Engineer: The target is Methyltransferase-like 26: MLCAAAAERNKEPISSVLRDCIEPSRPLKALEISSGSGQHIVHFAQAFKNVTWQPSDVDVQSISSIQAYRNHLKLDNVKSAIHLDASQSWENWSGFEPDSLDIVINLNMIHISPIACTKGLFKGAGVILKPQGLLLTYGPYSVNGVITPQSNVDFDYSLRQRNPEWGLRDVSFLNSLAEENGLFLQKMVDMPANNKCLLFRKESQV

The starting minibinder is: MRPDYDKLSSEELMARFRKIMKRNKDPLMSKLFLAMIQVLQGKNPELRQRAIEIIEYGEANPGRRFTEEEMERFLRLLGA

Computed backbone of the complex, before any changes:
């Protein structure tokens, strides 16, 4: 089982945001794109028993770690991890139907991946979410072209040095992607460590 | 029919504002959109009332885009 220290620090703050969004009495279906170690999805699965969680990643070690957490904690509301490359068309994500999910979650991917992953995320979420379904993204972002505070500026620079396709994405840009795909930004939540949760909703009618 | 804006939820107000603004990529409009979200999700009744007045103004002038001067004024009203 892999253990990311950042995931341990932010799992409860993110879970708190989800608690305000999740109806506790109705069975829900959720997909996590780029689940990484699996620390978040097992934490959410323990907190939200009415939700069936689908983890995913592209990386074999991440998939193995997710399965180890799932097996160790014996969570019956977490499905077996699937391979999912967000940069590919949602039809290639295997086994998702339009308007079938209540929640899509993506944590710490957008700034440390090529833009194609972000575009695929919003397009896929726009199709597979039910009307009024939730897309939650978490990470550091810029707002109207400005990165704050200085530690996020430094982080953006370091990401671009590692890969010129990486970097903090702008909230206004993400909302324009959302709107192209039938989603809209409902809420921004400031999070510890200068991060944000962005809450997008699928429009009720096409 | 003029709605009772004071009884609308933050979600309903935001939906009305989205119609006023039309999807666009103007930097001032983007700033105003984000400011509107922050005010309508906040707890300051005075700022909420200012947001309502902006929405009412936009709905009273259907089809008309906000000018740059109006957007800058509205940003100041919202504390942005």
């Amino acid at each position: 089982m892999l253990c990311a220290a950042a995931a341990e620090r932010n799992k409860e703050p993110i879970s708190s945001v989800l608690r305000d969004c999740i109806e506790p009495s109705r069975p829900l279906k959720a997909l996590e794109i780029s689940s990484g170690s699996g620390q978040h999805i097992v934490h959410f699965a323990q907190a939200f028993k009415n939700v069936t969680w689908q983890p995913s990643d592209v990386d074999v070690q991440s998939i193995s770690s997710i399965q180890a957490y799932r097996n160790h904690l014996k969570l019956d509301n977490v499905k077996s991890a699937i391979h999912l490359d967000a940069s590919q068309s949602w039809e290639n994500w295997s086994g998702f139907e339009p308007d079938s999910l209540d929640i899509v979650i993506n944590l710490n991917m957008i700034h440390i991946s090529p833009i194609a992953c972000t575009k695929g995320l919003f397009k896929g979420a726009g199709v597979i979410l039910k009307p009024q379904g939730l897309l939650l993204t978490y990470g550091p972002y810029s707002v109207n072209g400005v990165i704050t505070p200085q530690s996020n500026v430094d982080f953006d620079y370091s990401l671009r040095q590692r890969n010129p396709e990486w970097g903090l994405r702008d909230v206004s840009f993400l909302n324009s992607l959302a709107e192209e795909n039938g989603l809209f930004l409902q809420k921004m939540v400031d999070m510890p460590a200068n991060n944000k949760c962005l809450l997008f909703r699928k429009e009720s009618q096409v | 029919m003029r709605p009772d804006y004071d009884k609308l939820s933050s979600e309903e107000l935001m939906a009305r504002f989205r119609k006023i603004m039309k999807r666009n990529k103007d930097p001032l409009m983007s700033k105003l959109f984000l400011a509107m979200i922050q005010v309508l999700q906040g707890k300051n009744p005075e700022l909420r009332q200012r947001a309502i007045e902006i929405i009412e103004y936009g709905e009273a002038n259907p089809g008309r885009r906000f000018t740059e001067e109006e957007m800058e004024r509205f940003l100041r009203l919202l504390g942005a």

Analyst: All structures and outcomes here are computed predictions, and none has been tested experimentally.

Engineer: Does R23H/L34Q raise, lower or preserve binding?

Analyst: It lowers predicted binding sharply, and the variant cannot be placed reliably on the target. The binder's R23, in helix 1, has no consistent contact, whereas L34, in helix 2, rests against the target's V171 and M188. A polar amide on that greasy patch is the likelier culprit, though the two substitutions are not separated.

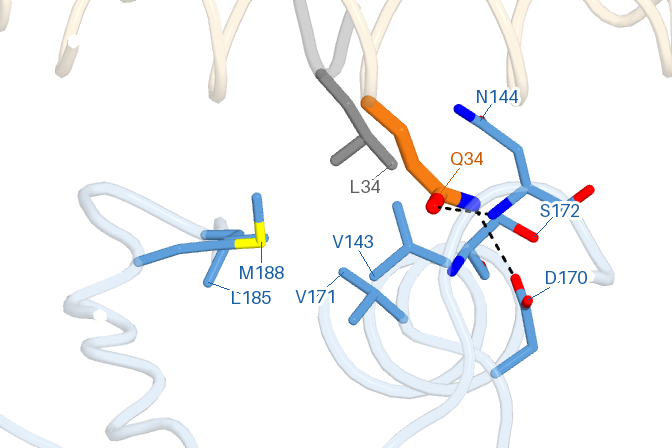
L34Q near target V171 and M188, with the old side chain gray, the new one orange and target residues blue. Here and below, any dashes link polar atoms that lie close in one sampled model; the description keeps to bonds found in a majority of the models.

Engineer: I'm deciding whether to order S30M. Does it bind better or worse?

Analyst: Neither, it's predicted to be about the same. In helix 2, serine only grazes the target's S172, while the longer methionine lies against S172 and N175. The binder's F33 loses its own contact with N175, so the changes may cancel. The starting sequence remains the working design.

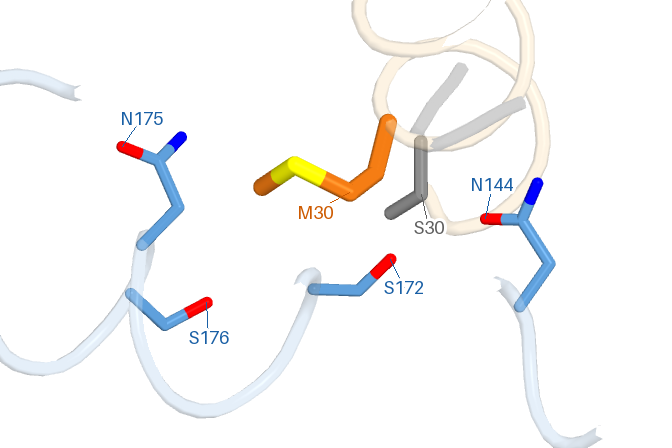
S30M beside target S172 and N175.

Engineer: Would you tag Q41E as better, worse or a tie?

Analyst: Worse, in the prediction, with no dependable binding arrangement. Q41, in helix 2, lies against the target's K187 and hydrogen bonds to the backbone of M188. Glutamate might seem a good partner for lysine, but it cannot donate a hydrogen bond as glutamine does, which may matter more here.

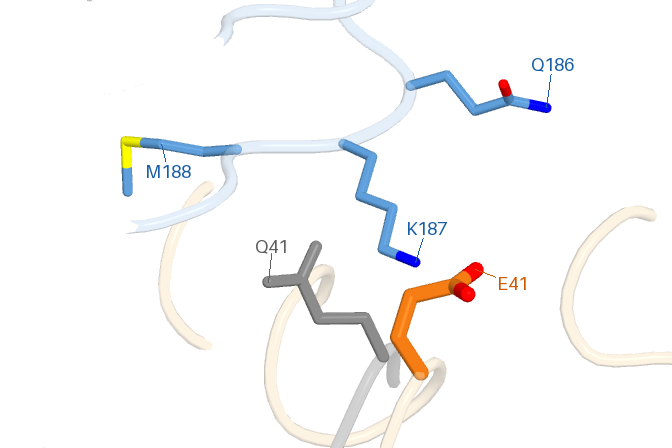
Q41E near target K187 and M188.

Engineer: Does E11D cost us anything in binding?

Analyst: No, it gains predicted binding and becomes the working design. This helix 1 position keeps its negative charge on a shorter side chain. Both versions merely brush the target's Q186, so the contacts don't explain the gain.

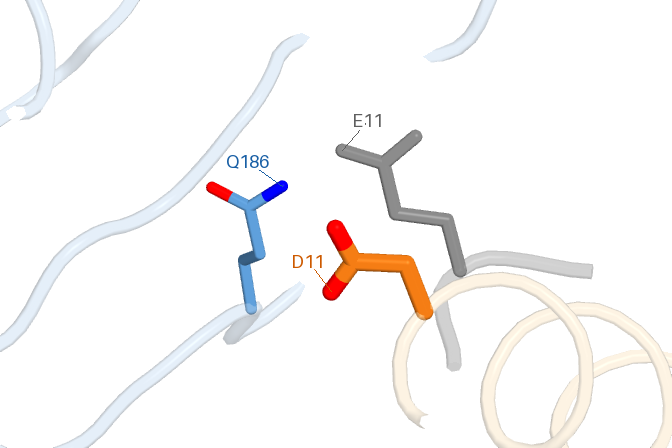
E11D near target Q186.

Engineer: Does K31H/L34D weaken the interaction?

Analyst: Yes, the predicted interaction weakens greatly, leaving no trustworthy placement. In helix 2, K31 had rested against the target's N144, and L34 against V171 and M188. Burying a charged aspartate against nonpolar side chains is usually costly, although replacing the lysine could contribute too.

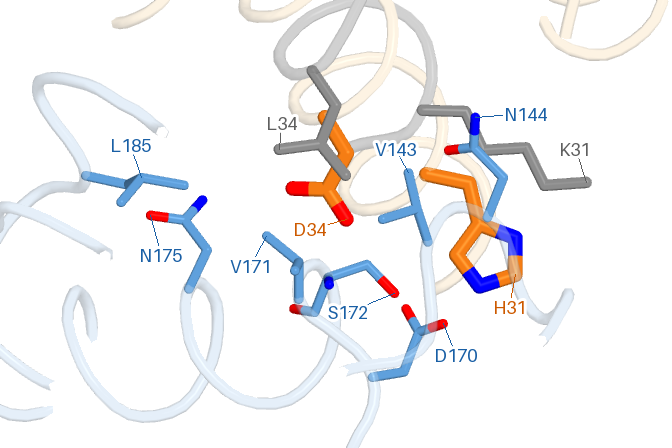
K31H/L34D near target N144 and V171.

Engineer: Now that we carry E11D, does S30M give the target a stronger partner?

Analyst: No, a weaker one is predicted, so serine stays. This time methionine reaches the target's N175 alone, in place of serine's faint contact with S172. That hardly explains the drop, but the same substitution can evidently fare differently in a slightly different binder.

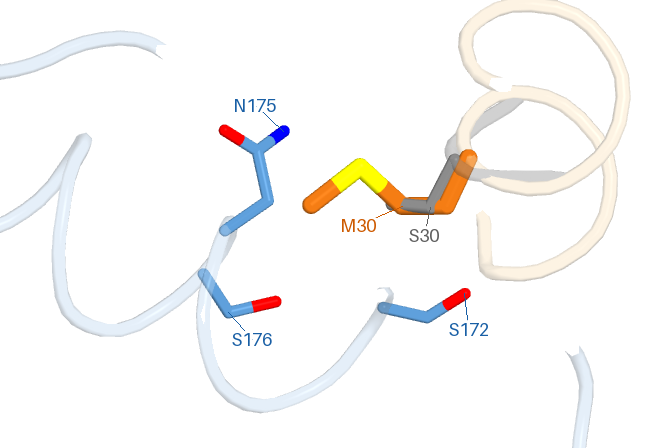
S30M near target S172, N175 and S176.

Engineer: Does I37K raise, lower or preserve binding?

Analyst: It lowers modelled binding by a wide margin, and the complex becomes uncertain. I37, in helix 2, sits against L185 on a strand of the target. Lysine probably disrupts that hydrophobic pairing by bringing in a charge that prefers water.

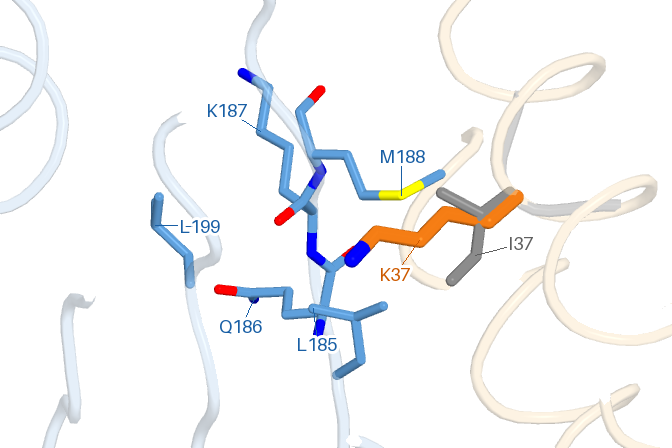
I37K laid onto the earlier design's pose, near target L185 and K187.

Engineer: If I order I37L/Q49R, should I expect better or worse binding?

Analyst: Better; predicted binding improves, and both substitutions join the working design. Leucine keeps the contact with the target's L185 and adds Q186, while the binder's F33 picks up contact with L185. Position 49, in helix 3, has no lasting contact before or after. Leucine's different branching may fit the strand better, but an indirect effect of arginine remains possible.

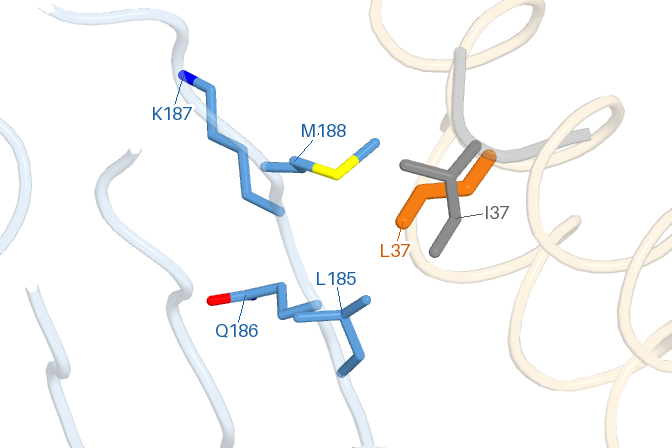
I37L beside target L185 and Q186.

Engineer: How would you tag L37F: better, worse or a tie?

Analyst: Worse, as modelled. The ring keeps the target's L185 and Q186 and adds K187. The binder's K31 also gains a backbone hydrogen bond with N144, and L34 reaches V143 and N144. However, binder F33 leaves L185, and Q41 loses its hydrogen bond to the M188 backbone. The bulkier ring seems to shift the helix, gaining contacts at the expense of more valuable ones.

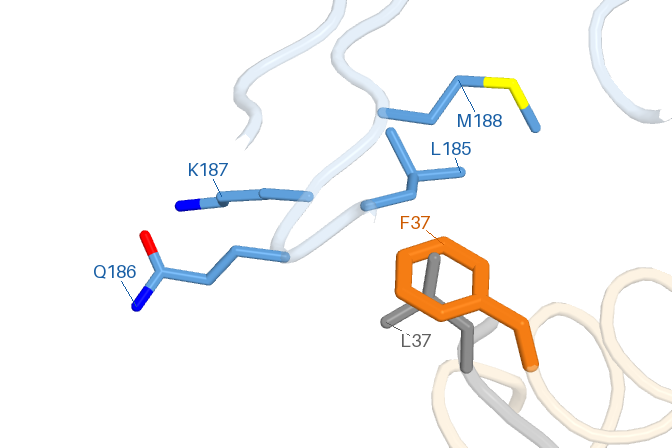
L37F beside target L185, Q186 and K187.

Engineer: Does R18Y/Q41E cost us any binding?

Analyst: Yes, much of the predicted binding is lost, and no convincing complex emerges. R18, in helix 1, had lain against the target's F184, and Q41 had bonded to the M188 backbone. Q41E was unfavorable alone in an earlier design, so tyrosine's share of the damage is unclear.

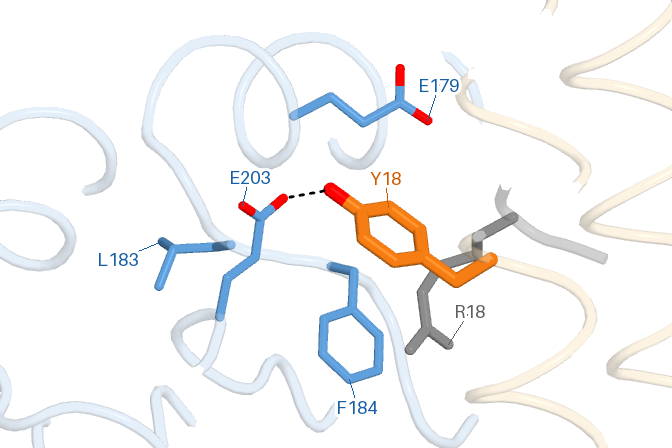
R18Y near target F184 and E203.

Engineer: Does R18L by itself weaken the interaction?

Analyst: Yes, it is predicted to weaken severely, with the binder's position unresolved. Hydrophobic character is apparently not enough beside the target's F184. Arginine offers a longer reach and a flat, positively charged tip that can lie against an aromatic ring, and either could be what leucine lacks.

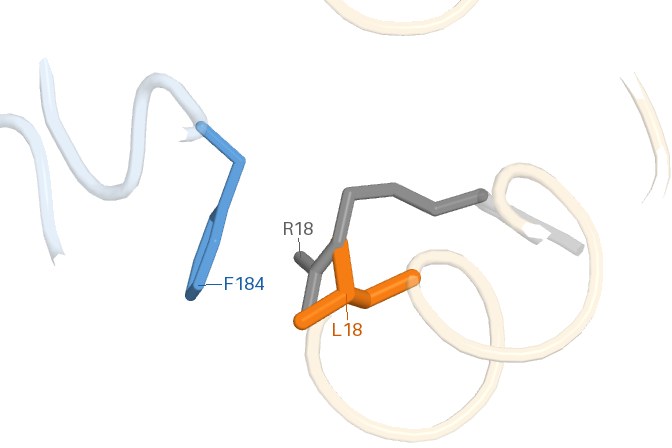
R18L near target F184.

Engineer: Does R18F/F33N give the target a stronger partner?

Analyst: No, a far weaker one in the prediction. Phenylalanine at 18 keeps the target's F184 and adds E203, but cannot complement that residue's charge. At 33, in helix 2, asparagine gives up the ring's contact with L185 and only skims N175 and E179. The binder's S30 gains a hydrogen bond to E179, while K31 leaves N144. Losing either the positive charge or the ring at 33 could be responsible.

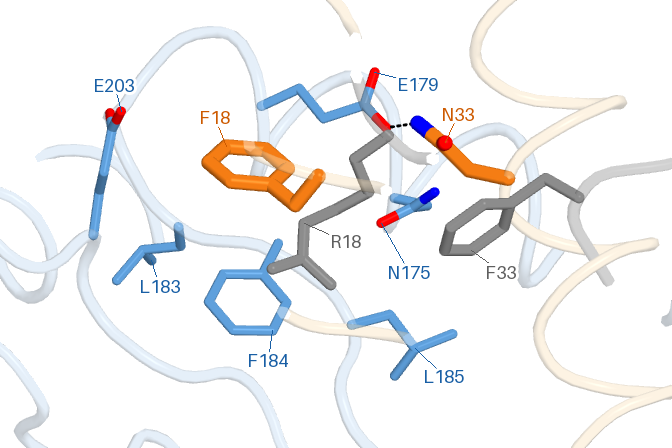
R18F/F33N near target E179, F184, L185 and E203.

Engineer: Does L37F/Q41M raise, lower or preserve binding?

Analyst: It lowers computed binding steeply. The ring at 37 spreads across the target's L185 through M188, and binder F33 again loses L185. Methionine at 41 just brushes Q186, giving up glutamine's K187 contact and M188 hydrogen bond. The drop exceeds that of L37F alone, suggesting that glutamine contributes something a nonpolar chain of similar length cannot.

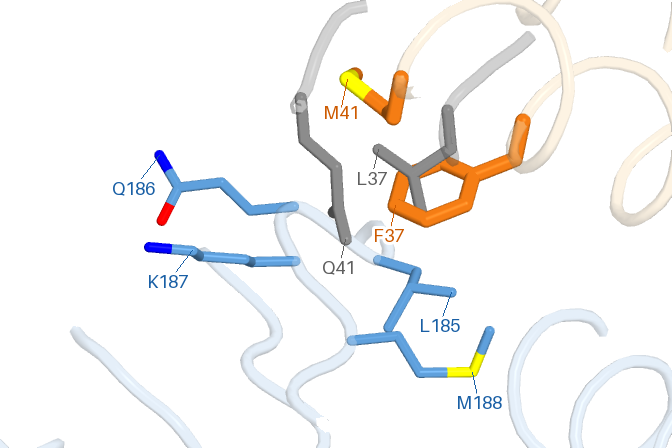
L37F/Q41M beside target L185, Q186, K187 and M188.

Engineer: I'm considering ordering M21K. Does it bind better or worse than the working design?

Analyst: Much better; predicted binding improves greatly, and this becomes the working design. Methionine, in helix 1, hardly reaches the target's E179, whereas lysine forms a salt bridge with it. With only one substitution involved, pairing that helical glutamate with an opposite charge is the likely explanation.

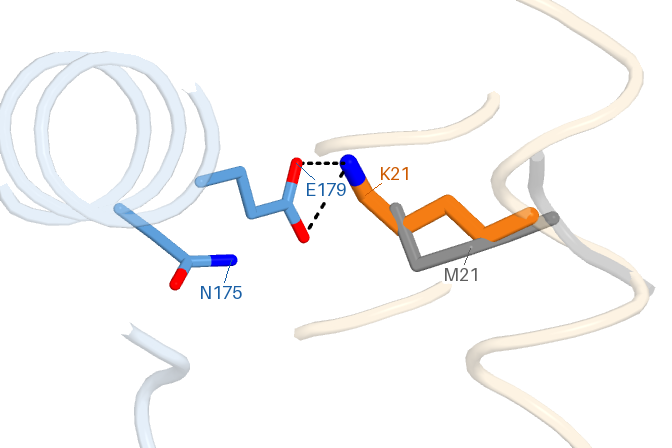
M21K near target N175 and E179.

Engineer: Which tag fits K21Y/L34S: better, worse or a tie?

Analyst: Far worse, by the prediction. Tyrosine still lies against the target's E179, but the salt bridge is gone. Serine makes only glancing contact with V171, S172 and M188, where leucine sat snugly, and with N144. The binder's R18 gains a salt bridge to E203 and F33 reaches N175, while K31 loses N144. Those gains apparently cannot make up for removing both a charge pair and a hydrophobic anchor.

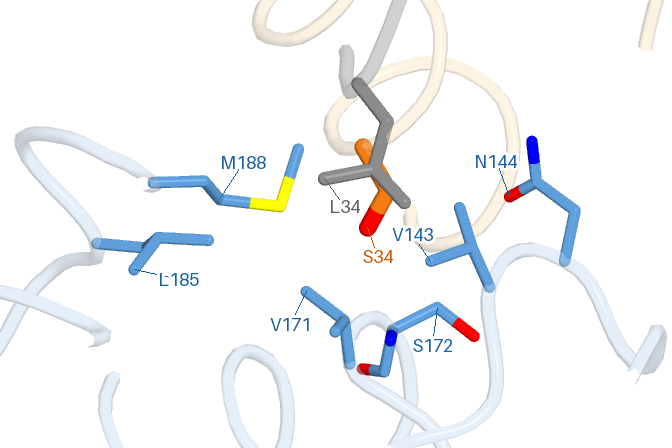
L34S near target V171, S172 and M188.

Engineer: Does K31E/L37F cost us anything?

Analyst: Yes, a large loss of binding is predicted, and the binder has no reliable placement. Glutamate reverses the charge beside the target's N144, and phenylalanine replaces the leucine against L185 and Q186. L37F alone was unfavorable earlier but still gave a defined complex, so the reversal may add to the harm.

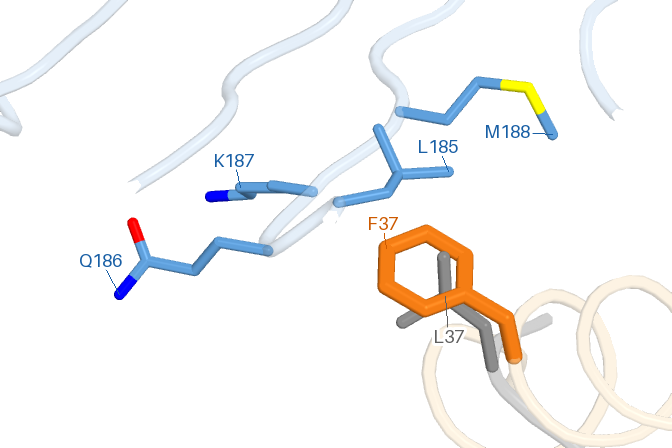
L37F near target L185 and Q186.

Engineer: Does S30M/F33Y weaken the interaction?

Analyst: No, the predicted interaction tightens, and both substitutions are kept. Where serine grazed the target's S172, methionine now lies along S172, N175 and S176. Tyrosine retains a ring at 33 and exchanges phenylalanine's nonpolar contact with L185 for a hydrogen bond to its backbone, presumably through the hydroxyl. S30M never helped alone, so tyrosine or the pairing may matter, but F33Y is not tested separately.

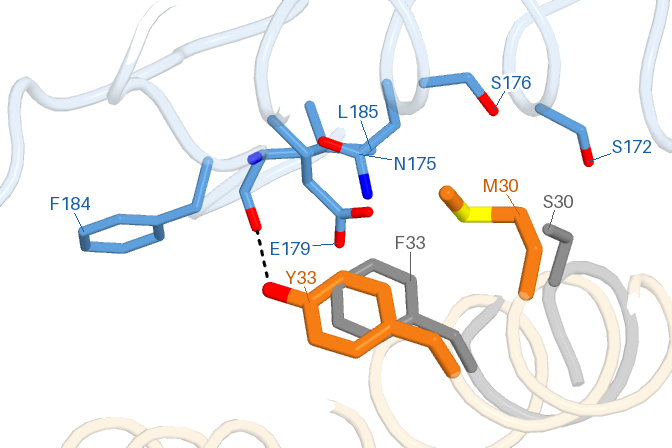
S30M/F33Y beside target S172, N175, S176 and L185.

Engineer: Which design is best overall?

Analyst: That last variant, carrying E11D/M21K/S30M/F33Y/I37L/Q49R. It has a confidently modelled interface and is predicted to bind far better than the start. Its sequence is: MRPDYDKLSSDELMARFRKIKKRNKDPLMMKLYLAMLQVLQGKNPELRRRAIEIIEYGEANPGRRFTEEEMERFLRLLGA

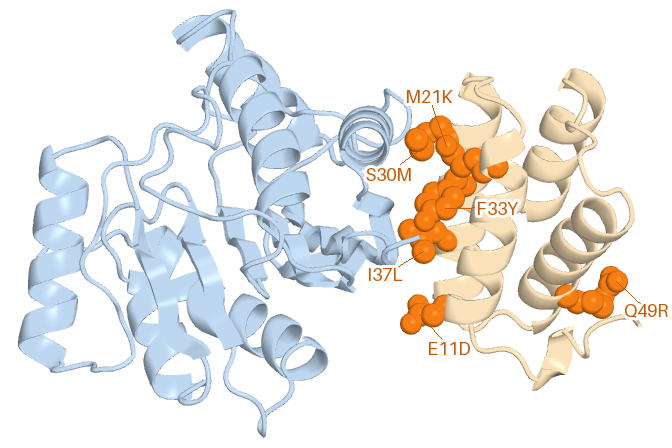
The whole final complex, with the target pale blue, the binder pale orange and side chains that differ from the start as orange spheres.

Engineer: What does this target want from a binder?

Analyst: The predictions favor two positive side chains on binder helix 1: lysine at 21, paired with target E179, and arginine at 18, against F184. On helix 2, they favor leucine at 34 against target V171 and S172, and leucine at 37 against L185, Q186 and M188. Hydrogen bonds to the target's strand backbone flank these leucines, from tyrosine at 33 to L185 and glutamine at 41 to M188.

Methionine at 30 suits the target helix around N175, though it improves the design only together with F33Y. Binder K31 and Q38 complete the interface against N144 and M188, with less evidence about what they need.

The predictions disfavor lysine or phenylalanine at 37, glutamate or methionine at 41, and replacing arginine at 18. Every variant with a polar or charged residue at 34 also fares badly, although each carries a second substitution. Extra contacts are no guarantee of improvement when they displace the hydrophobic contacts and backbone hydrogen bonds already there.